# Interface mutations in a minibinder against a Methanocella YkgJ family protein

The starting design is a 72-residue minibinder that rests its second and third helices against a YkgJ family cysteine cluster protein from Methanocella. All structures and binding outcomes described here are computed, and none is measured.

Target sequence: MKRTGSCKQCGNCCRDFCIDMHVGGVTDYEFTEYLRWLESHVGVSADIKNFKGRNVELQIRNPCKNLVENKDGTFSCAIHDNKPDICKRYPEEDYGDDVSRDCGFKFIPE

Starting design: GRVPLYSFEALRAELEEIAESPEADEETRFYVRYLLRKIDEVLRNPDVPPKRVERLRRQAEDIIREVRRRRQ

A model of the two together, with the target as the first chain:
Amino acid sequence: MKRTGSCKQCGNCCRDFCIDMHVGGVTDYEFTEYLRWLESHVGVSADIKNFKGRNVELQIRNPCKNLVENKDGTFSCAIHDNKPDICKRYPEEDYGDDVSRDCGFKFIPE
Amino acid sequence: GRVPLYSFEALRAELEEIAESPEADEETRFYVRYLLRKIDEVLRNPDVPPKRVERLRRQAEDIIREVRRRRQ
């Protein structure tokens, strides 16, 4: 998959984002308990992508405190010039239409 | 005949049998119990995103096929 397009300031990734997470150094029991703990929190989903590899897709549905709505209905980051690095690169993977519906970035087959 | 593996109720029943099987290894048991928990969520909540529902279905079908292959 190849990412195309550009940010259209839709604000969605500041309210609903996905990341890949590795949960290393745990037994099978500890792994499933860790995910159960994560999913006890409102707005948190944790889906296994690879059980043996301990890879999880984490989705967070909580608005970033730096999210600002502009007069024209677009969204900005209050710390735009000092964004965390992950915000500069996001999205690095196609997480699906429910997360990226209005996003200016699209993923196409290579 | 083939067992239809496409309803979550049917997948749940197959996974419950695997989780209780004395022959399943520990990794399979914990993974299957995780899948059962996620299936219960889907059955309870119609708003689970389609991509996550589709991934869950595939995961459940894959582990059921793998366990059946091992038993042959």

On the binder's helix 2, Glu27, Phe30 and Tyr31 cover a patch formed by target Asp28, Tyr29, Ile48, Phe51 and Lys52. Binder Tyr34 and Lys38, with Gln59 from helix 3, hydrogen-bond to the backbone of the target strand carrying Ala46 and Ile48. Binder Arg37, Lys38, Arg52 and Arg55 meet the acidic target residues Glu39, Asp47 and Glu57, while binder Pro49 and Lys51 reach the target loop from Asp94 to Asp98.

Each design is made from, and compared with, the template, meaning the best design so far.

## Design 1: Lys51Met

If we introduce Lys51Met, the prediction is much looser binding. In the template, this helix 3 lysine hydrogen-bonds to the backbone of target Asp94 and lies against Tyr95. Methionine keeps a long chain but lacks the charged amine, which probably matters beside so acidic a loop. The variant cannot be reliably placed on the target.

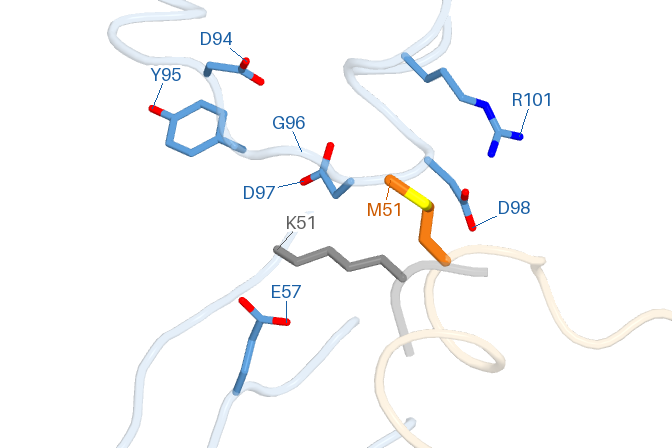
Lys51Met near target Asp94, Tyr95 and Asp98, with the old side chain in gray, the new one in orange and target residues in blue. The close-ups each come from a single predicted structure, whose polar contacts are dashed; the description keeps to bonds found in a majority of the models.

## Design 2: Arg52Leu

Our model estimates that Arg52Leu sharply diminishes binding. The arginine, also on helix 3, forms a salt bridge with target Asp47 and a hydrogen bond with Ser45. Leucine can make neither, and no dependable complex emerges. These losses apparently outweigh any relief from removing a positive charge near target Arg61.

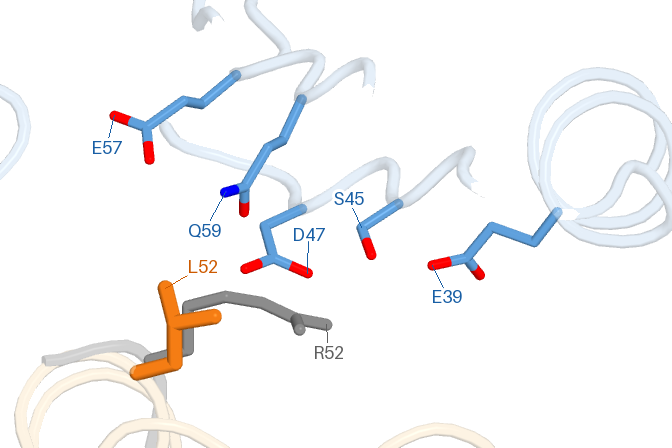
Arg52Leu, laid onto the earlier design's pose, with target Ser45, Asp47 and Glu57.

## Design 3: Phe30Tyr + Pro50Arg

Predicted binding by the Phe30Tyr + Pro50Arg variant surpasses that of the template. Tyr30 lies against target Asp28 and Tyr29, as the phenylalanine does. Pro50, at the start of helix 3, has no lasting contact, whereas Arg50 hydrogen-bonds through its backbone to target Asp98. Replacing proline frees a backbone NH, a plausible source of the gain, although neither mutation is tested alone. Both enter the template.

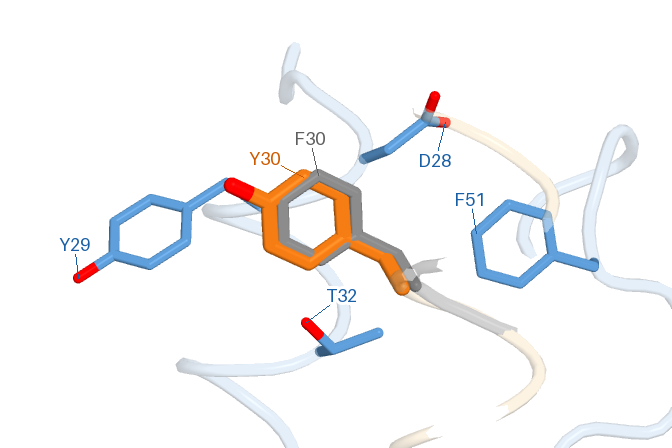
Phe30Tyr with target Asp28, Tyr29, Thr32 and Phe51.

## Design 4: Tyr34Trp

Tyr34Trp, placed in the template, shifts predicted binding very unfavorably. The helix 2 tyrosine sits against target Ile48 and hydrogen-bonds to its backbone. Tryptophan spreads across target Leu35, Glu39, Ala46 and Ile48 but loses that bond. Elsewhere, binder Lys51 gains a salt bridge to target Glu57 and gives up its bond to Asp94, while binder Pro49 leaves target Asp98. Broader packing seems a poor substitute for the backbone bond.

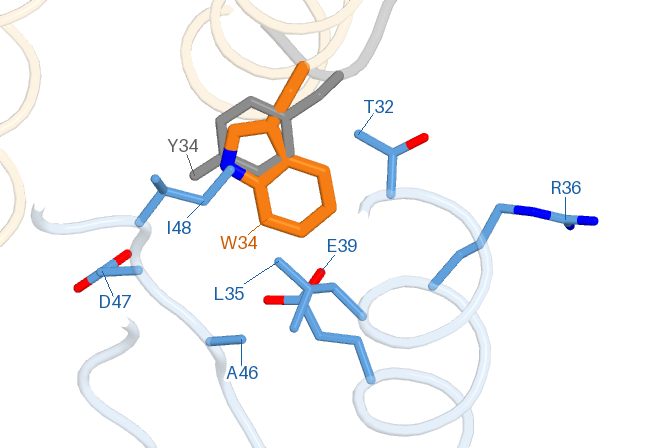
Tyr34Trp with target Leu35, Glu39, Ala46 and Ile48.

## Design 5: Tyr34Phe

The Tyr34Phe variant, modelled with the target, appears to be a weaker binder. Phenylalanine contacts target Leu35 and Ile48, but the hydrogen bond to the Ile48 backbone disappears, as does that from binder Lys51 to target Asp94. Since only the hydroxyl is removed, that group probably helps fix the helix against the strand.

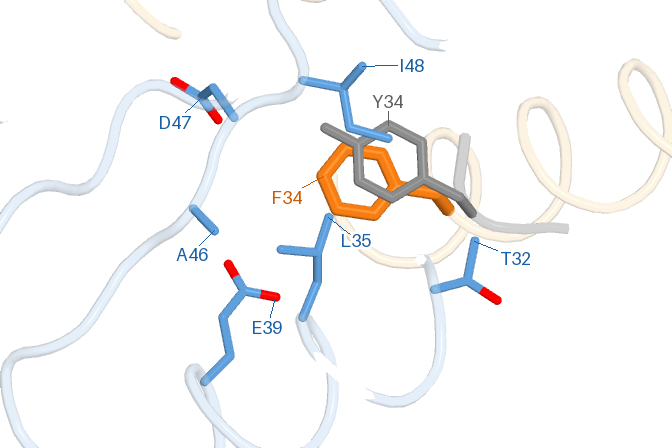
Tyr34Phe with target Thr32, Leu35 and Ile48.

## Design 6: Arg37Trp

With Arg37Trp introduced, looser binding is expected. Arg37 on helix 2 rests against target Arg36 and pairs with Glu39. Tryptophan touches both but cannot form the salt bridge. Binder Tyr34 also picks up contacts with target Thr32, Leu35 and Arg36 while losing its bond to Ile48, and binder Pro49 parts from target Asp98. The cost may therefore extend beyond the lost charge.

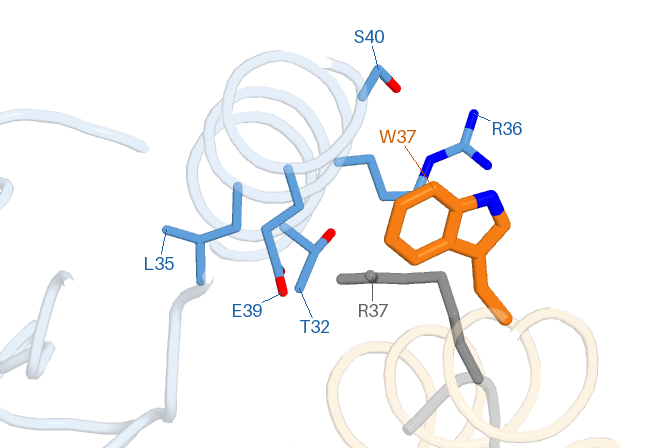
Arg37Trp with target Leu35, Arg36 and Glu39.

## Design 7: Tyr34Leu

Our model estimates that Tyr34Leu greatly reduces binding, and it finds no clear placement for the binder. Leucine lacks both the ring and the hydroxyl that tyrosine presents to target Ile48. The drop is larger than with phenylalanine, suggesting that a ring of that size contributes in its own right.

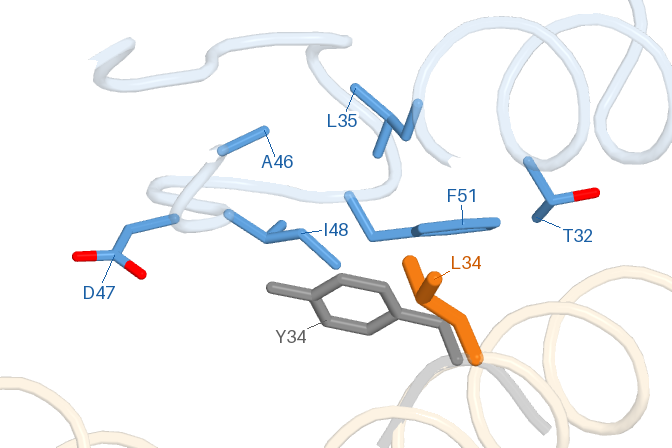
Tyr34Leu with target Leu35, Ala46 and Ile48.

## Design 8: Glu41Leu + Arg52Val

Predicted binding by the Glu41Leu + Arg52Val variant trails far behind the template, with the binding mode unresolved. Leu41 removes a helix 2 negative charge near target Glu39, which could in principle help, but Val52 cannot pair with target Asp47. Design 2 suggests that losing the arginine could suffice, leaving the effect of Leu41 unknown.

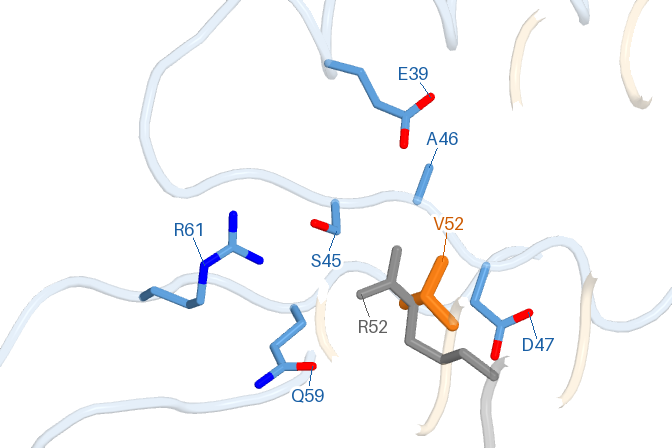
Arg52Val with target Ser45, Asp47 and Arg61.

## Design 9: Arg55Ala

Placing Arg55Ala in the template is computed to weaken binding severely. From helix 3, the arginine bridges target Asp47 and Glu57. Alanine is short and neutral, so it would leave these carboxylates without that partner, which may explain why no convincing complex forms.

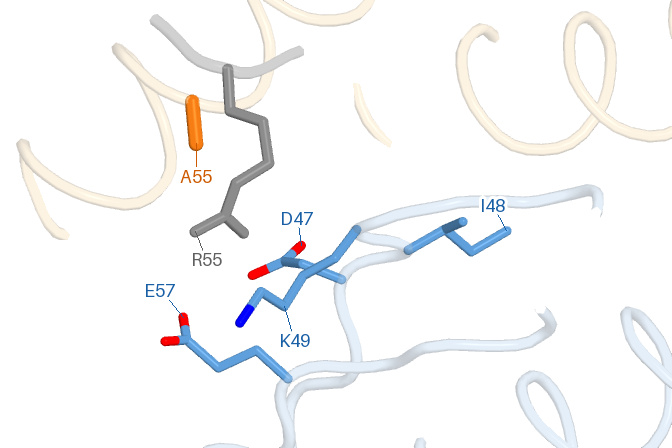
Arg55Ala with target Asp47, Lys49 and Glu57.

## Design 10: Tyr34Leu + Arg37Tyr

Modelled with the target, the Tyr34Leu + Arg37Tyr variant looks a much weaker binder, and its position is uncertain. The pair removes the groups that bond to the target Ile48 backbone and link position 37 to target Glu39. Tyr34Leu alone has a similar outcome, so all that can be said of Tyr37 is that it offers no rescue.

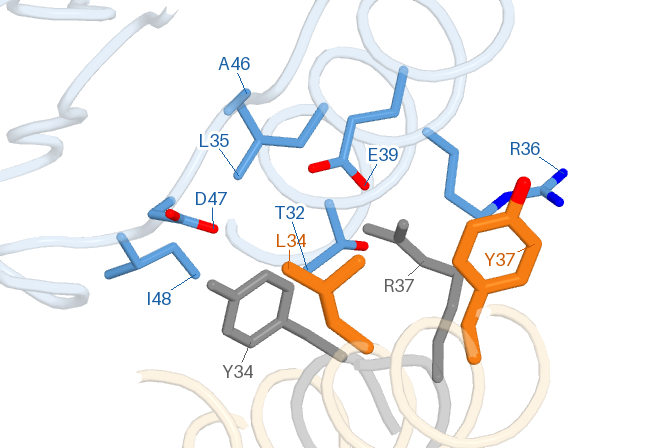
Tyr34Leu + Arg37Tyr with target Leu35, Arg36, Glu39 and Ile48.

## Design 11: Tyr34Arg + Glu41Asp

If we introduce Tyr34Arg + Glu41Asp, we expect far looser binding. Arginine can donate hydrogen bonds, but it replaces a rigid ring with a flexible, charged chain beside nonpolar target Ile48. Asp41 shortens the side chain near target Glu39 while keeping its like charge. No reliable complex is obtained, and the two effects cannot be separated.

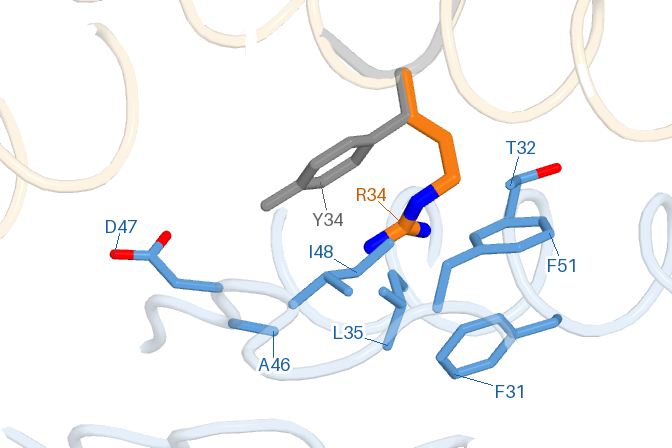
Tyr34Arg, laid onto the earlier design's pose, with target Leu35, Asp47 and Ile48.

## Design 12: Lys38Ala

By our model's estimate, Lys38Ala greatly diminishes binding. This helix 2 lysine pairs with target Glu39 and Asp47 and hydrogen-bonds to the backbone of Ala46, linking a target helix and strand. Alanine offers none of this, probably the reason the binder finds no well-defined position.

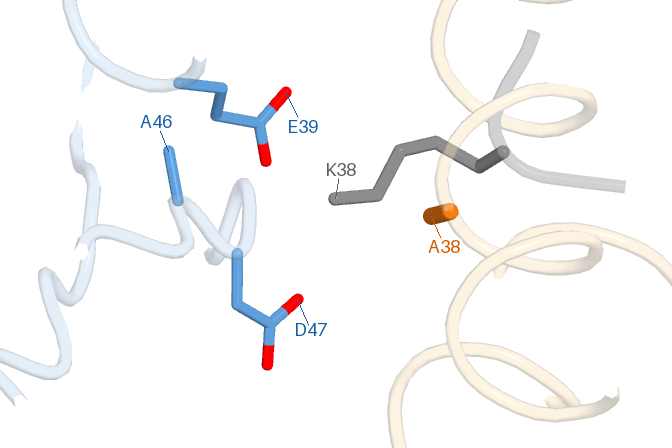
Lys38Ala with target Glu39, Ala46 and Asp47.

## Design 13: Pro49Ser

Binding by the Pro49Ser variant is predicted to exceed that of the template. In the loop before helix 3, proline only rests against target Asp98, whereas serine hydrogen-bonds to it. The neighbors adjust as well. The binder Arg50 backbone bonds to target Asp97, and binder Lys51 gains a salt bridge to target Glu57 while trading its backbone partner Asp94 for Tyr95. Binder Arg52 loses its bond to target Ser45. A small polar residue seems to seat this corner better against the acidic loop, and Ser49 is carried forward.

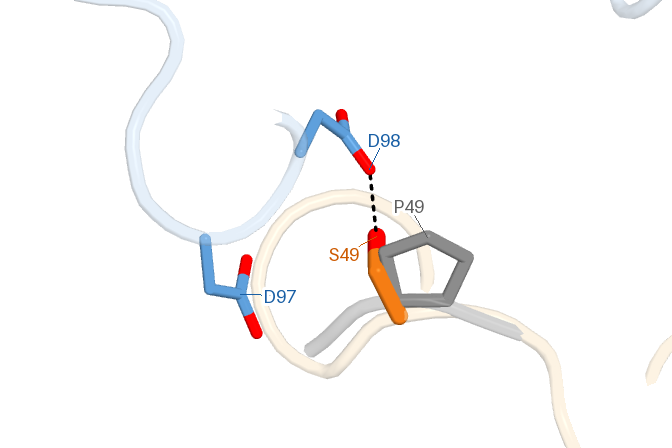
Pro49Ser with target Asp97 and Asp98.

## Design 14: Tyr34Ser + Arg55Val

Tyr34Ser + Arg55Val, placed in the new template, moves predicted binding strongly downward and leaves the docking uncertain. Serine retains a hydroxyl but is probably too short to reach the target Ile48 backbone, and valine cannot pair with target Asp47 or Glu57. Given the earlier results at both positions, either mutation could be responsible.

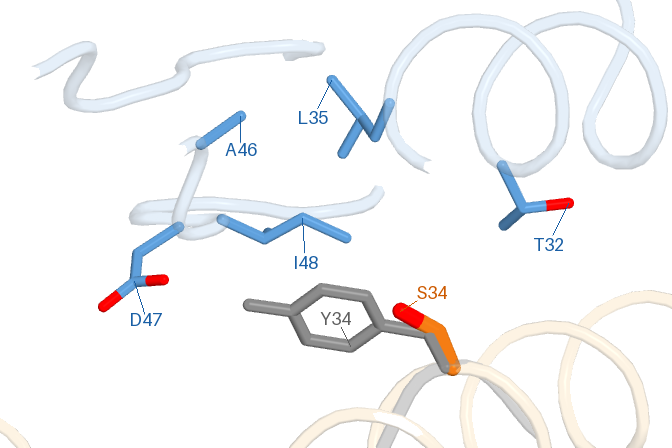
Tyr34Ser, laid onto the earlier design's pose, with target Leu35, Ala46 and Ile48.

## Design 15: Tyr34Trp

The Tyr34Trp variant, now modelled with Ser49 present, again appears a far weaker binder than its template. Tryptophan contacts target Leu35, Glu39, Ala46 and Ile48 without the backbone hydrogen bond. Binder Lys51 comes to touch target Gly96 but loses its salt bridge to Asp98, and the backbones of binder Arg50 and Lys51 both release target Asp97. The larger ring may shift the binder enough to disturb this distant loop.

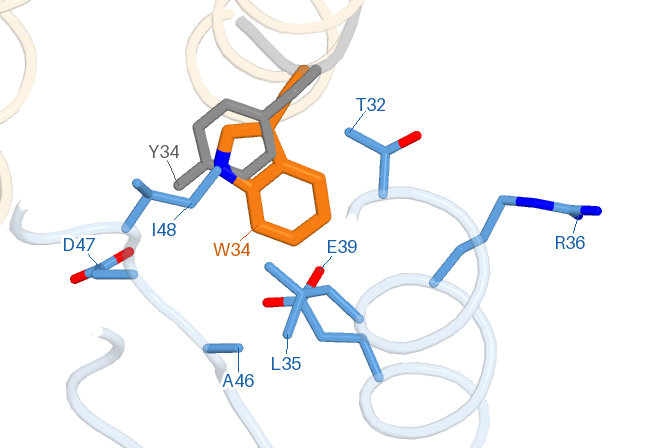
Tyr34Trp with target Leu35, Arg36, Glu39 and Ile48.

## Design 16: Tyr34Asn

Introducing Tyr34Asn leads to a prediction of much looser binding, with no trustworthy arrangement of the complex. Asparagine can hydrogen-bond to a backbone, but it has neither tyrosine's reach nor its flat surface for target Ile48. Polarity alone seems insufficient here.

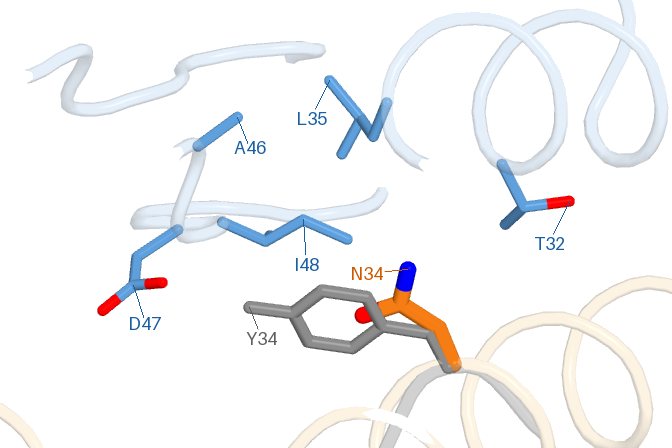
Tyr34Asn, laid onto the earlier design's pose, with target Ala46, Asp47 and Ile48.

## Design 17: Gln59Tyr

Our model estimates that Gln59Tyr cuts binding steeply. Binder Gln59, on helix 3, hydrogen-bonds to the backbone of target Ile48, as binder Tyr34 does. A bulky, rigid tyrosine may be unable to reproduce the amide's geometry, although the complex is too uncertain to show this.

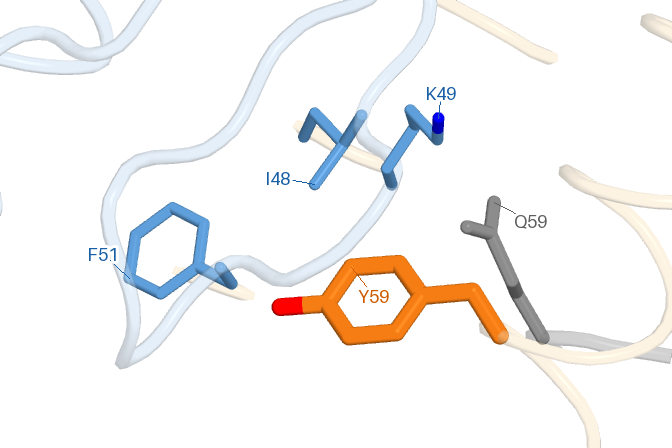
Gln59Tyr with target Ile48, Lys49 and Phe51.

## Design 18: Tyr31Met + Tyr34Phe

Computed binding by the Tyr31Met + Tyr34Phe variant falls far short of the template, and no credible complex results. Met31 removes the helix 2 ring lying against target Ile48 and Phe51, while Phe34 removes the neighboring hydroxyl. Tyr34Phe alone costs less, hinting that Tyr31 matters too, but that comparison involves an earlier template.

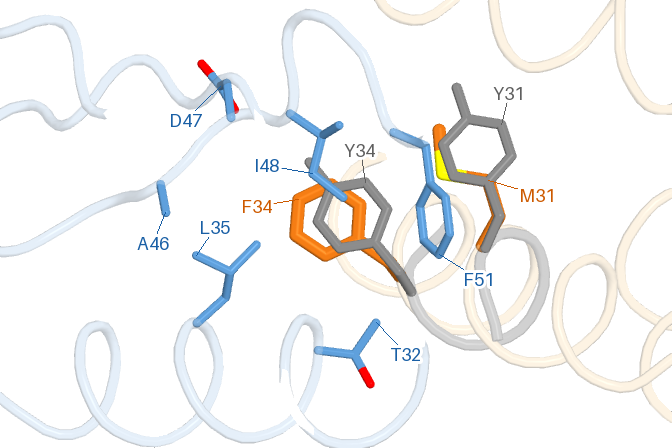
Tyr31Met + Tyr34Phe with target Leu35, Ile48 and Phe51.

## Design 19: Lys51Arg

Lys51Arg, placed in the template, shifts predicted binding favorably. Arginine keeps the lysine's contacts: salt bridges to target Glu57 and Asp98, packing against Tyr95 and Asp98, a hydrogen bond to the Tyr95 backbone, and a bond from its own backbone to Asp97. Binder Tyr34 gains contact with target Asp47, while binder Arg52 loses polar links to target Glu57, Gln59 and Asp98. These changes do not clearly explain the gain, though the broader guanidinium group may fit the acidic site better. Arg51 is retained.

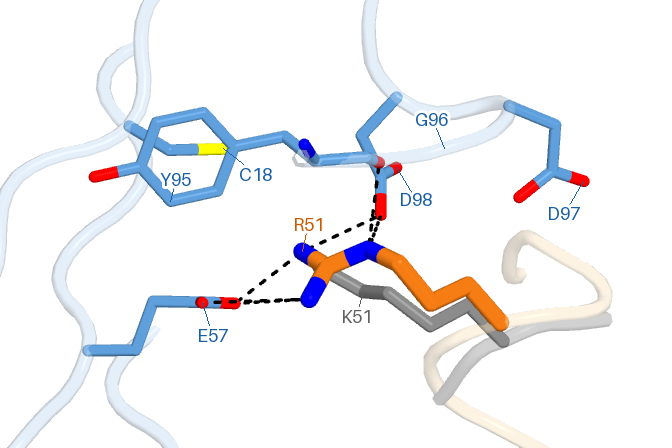
Lys51Arg with target Glu57, Tyr95, Asp97 and Asp98.

## The final design

Design 19, carrying Phe30Tyr + Pro49Ser + Pro50Arg + Lys51Arg, is the best overall. It is predicted to bind far better than the starting design, and its interface is modelled with confidence.

Final design: GRVPLYSFEALRAELEEIAESPEADEETRYYVRYLLRKIDEVLRNPDVSRRRVERLRRQAEDIIREVRRRRQ

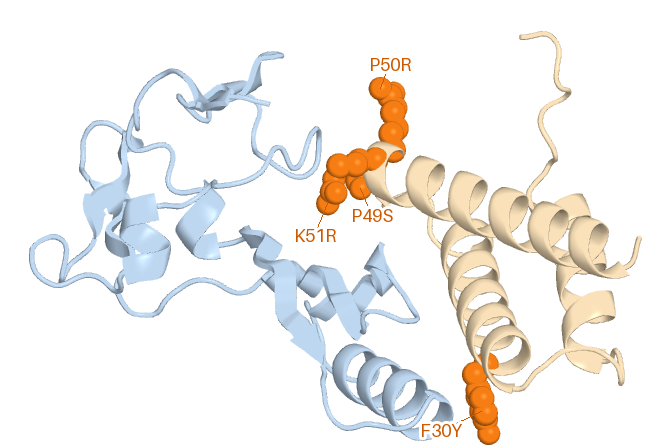
The whole final complex, with the target in pale blue, the binder in pale orange and side chains that differ from the start as orange spheres.

## What this target wants from a binder

The predictions favor a binder that hydrogen-bonds to the target backbone at Ile48, using tyrosine at binder position 34 and glutamine at 59. Every design that replaces Tyr34 fares worse, even when the new side chain touches more of the target. An aromatic residue at binder position 31, against target Ile48 and Phe51, also looks useful, on less direct evidence.

They likewise favor long, positively charged side chains facing target Glu39, Asp47, Glu57 and Asp98, supplied by binder Arg37, Lys38, Arg51, Arg52 and Arg55. Beside target Asp97 and Asp98, the preference is for hydrogen-bond donors: serine at binder position 49 and, tentatively, a free backbone NH at 50. Binder position 30 accommodates phenylalanine or tyrosine, and the value of removing the like charges at binder Glu26 and Glu41 remains unknown.

The changes to avoid, according to these predictions, are neutralizing the basic residues that meet the target's carboxylates and trading a backbone hydrogen bond for extra bulk.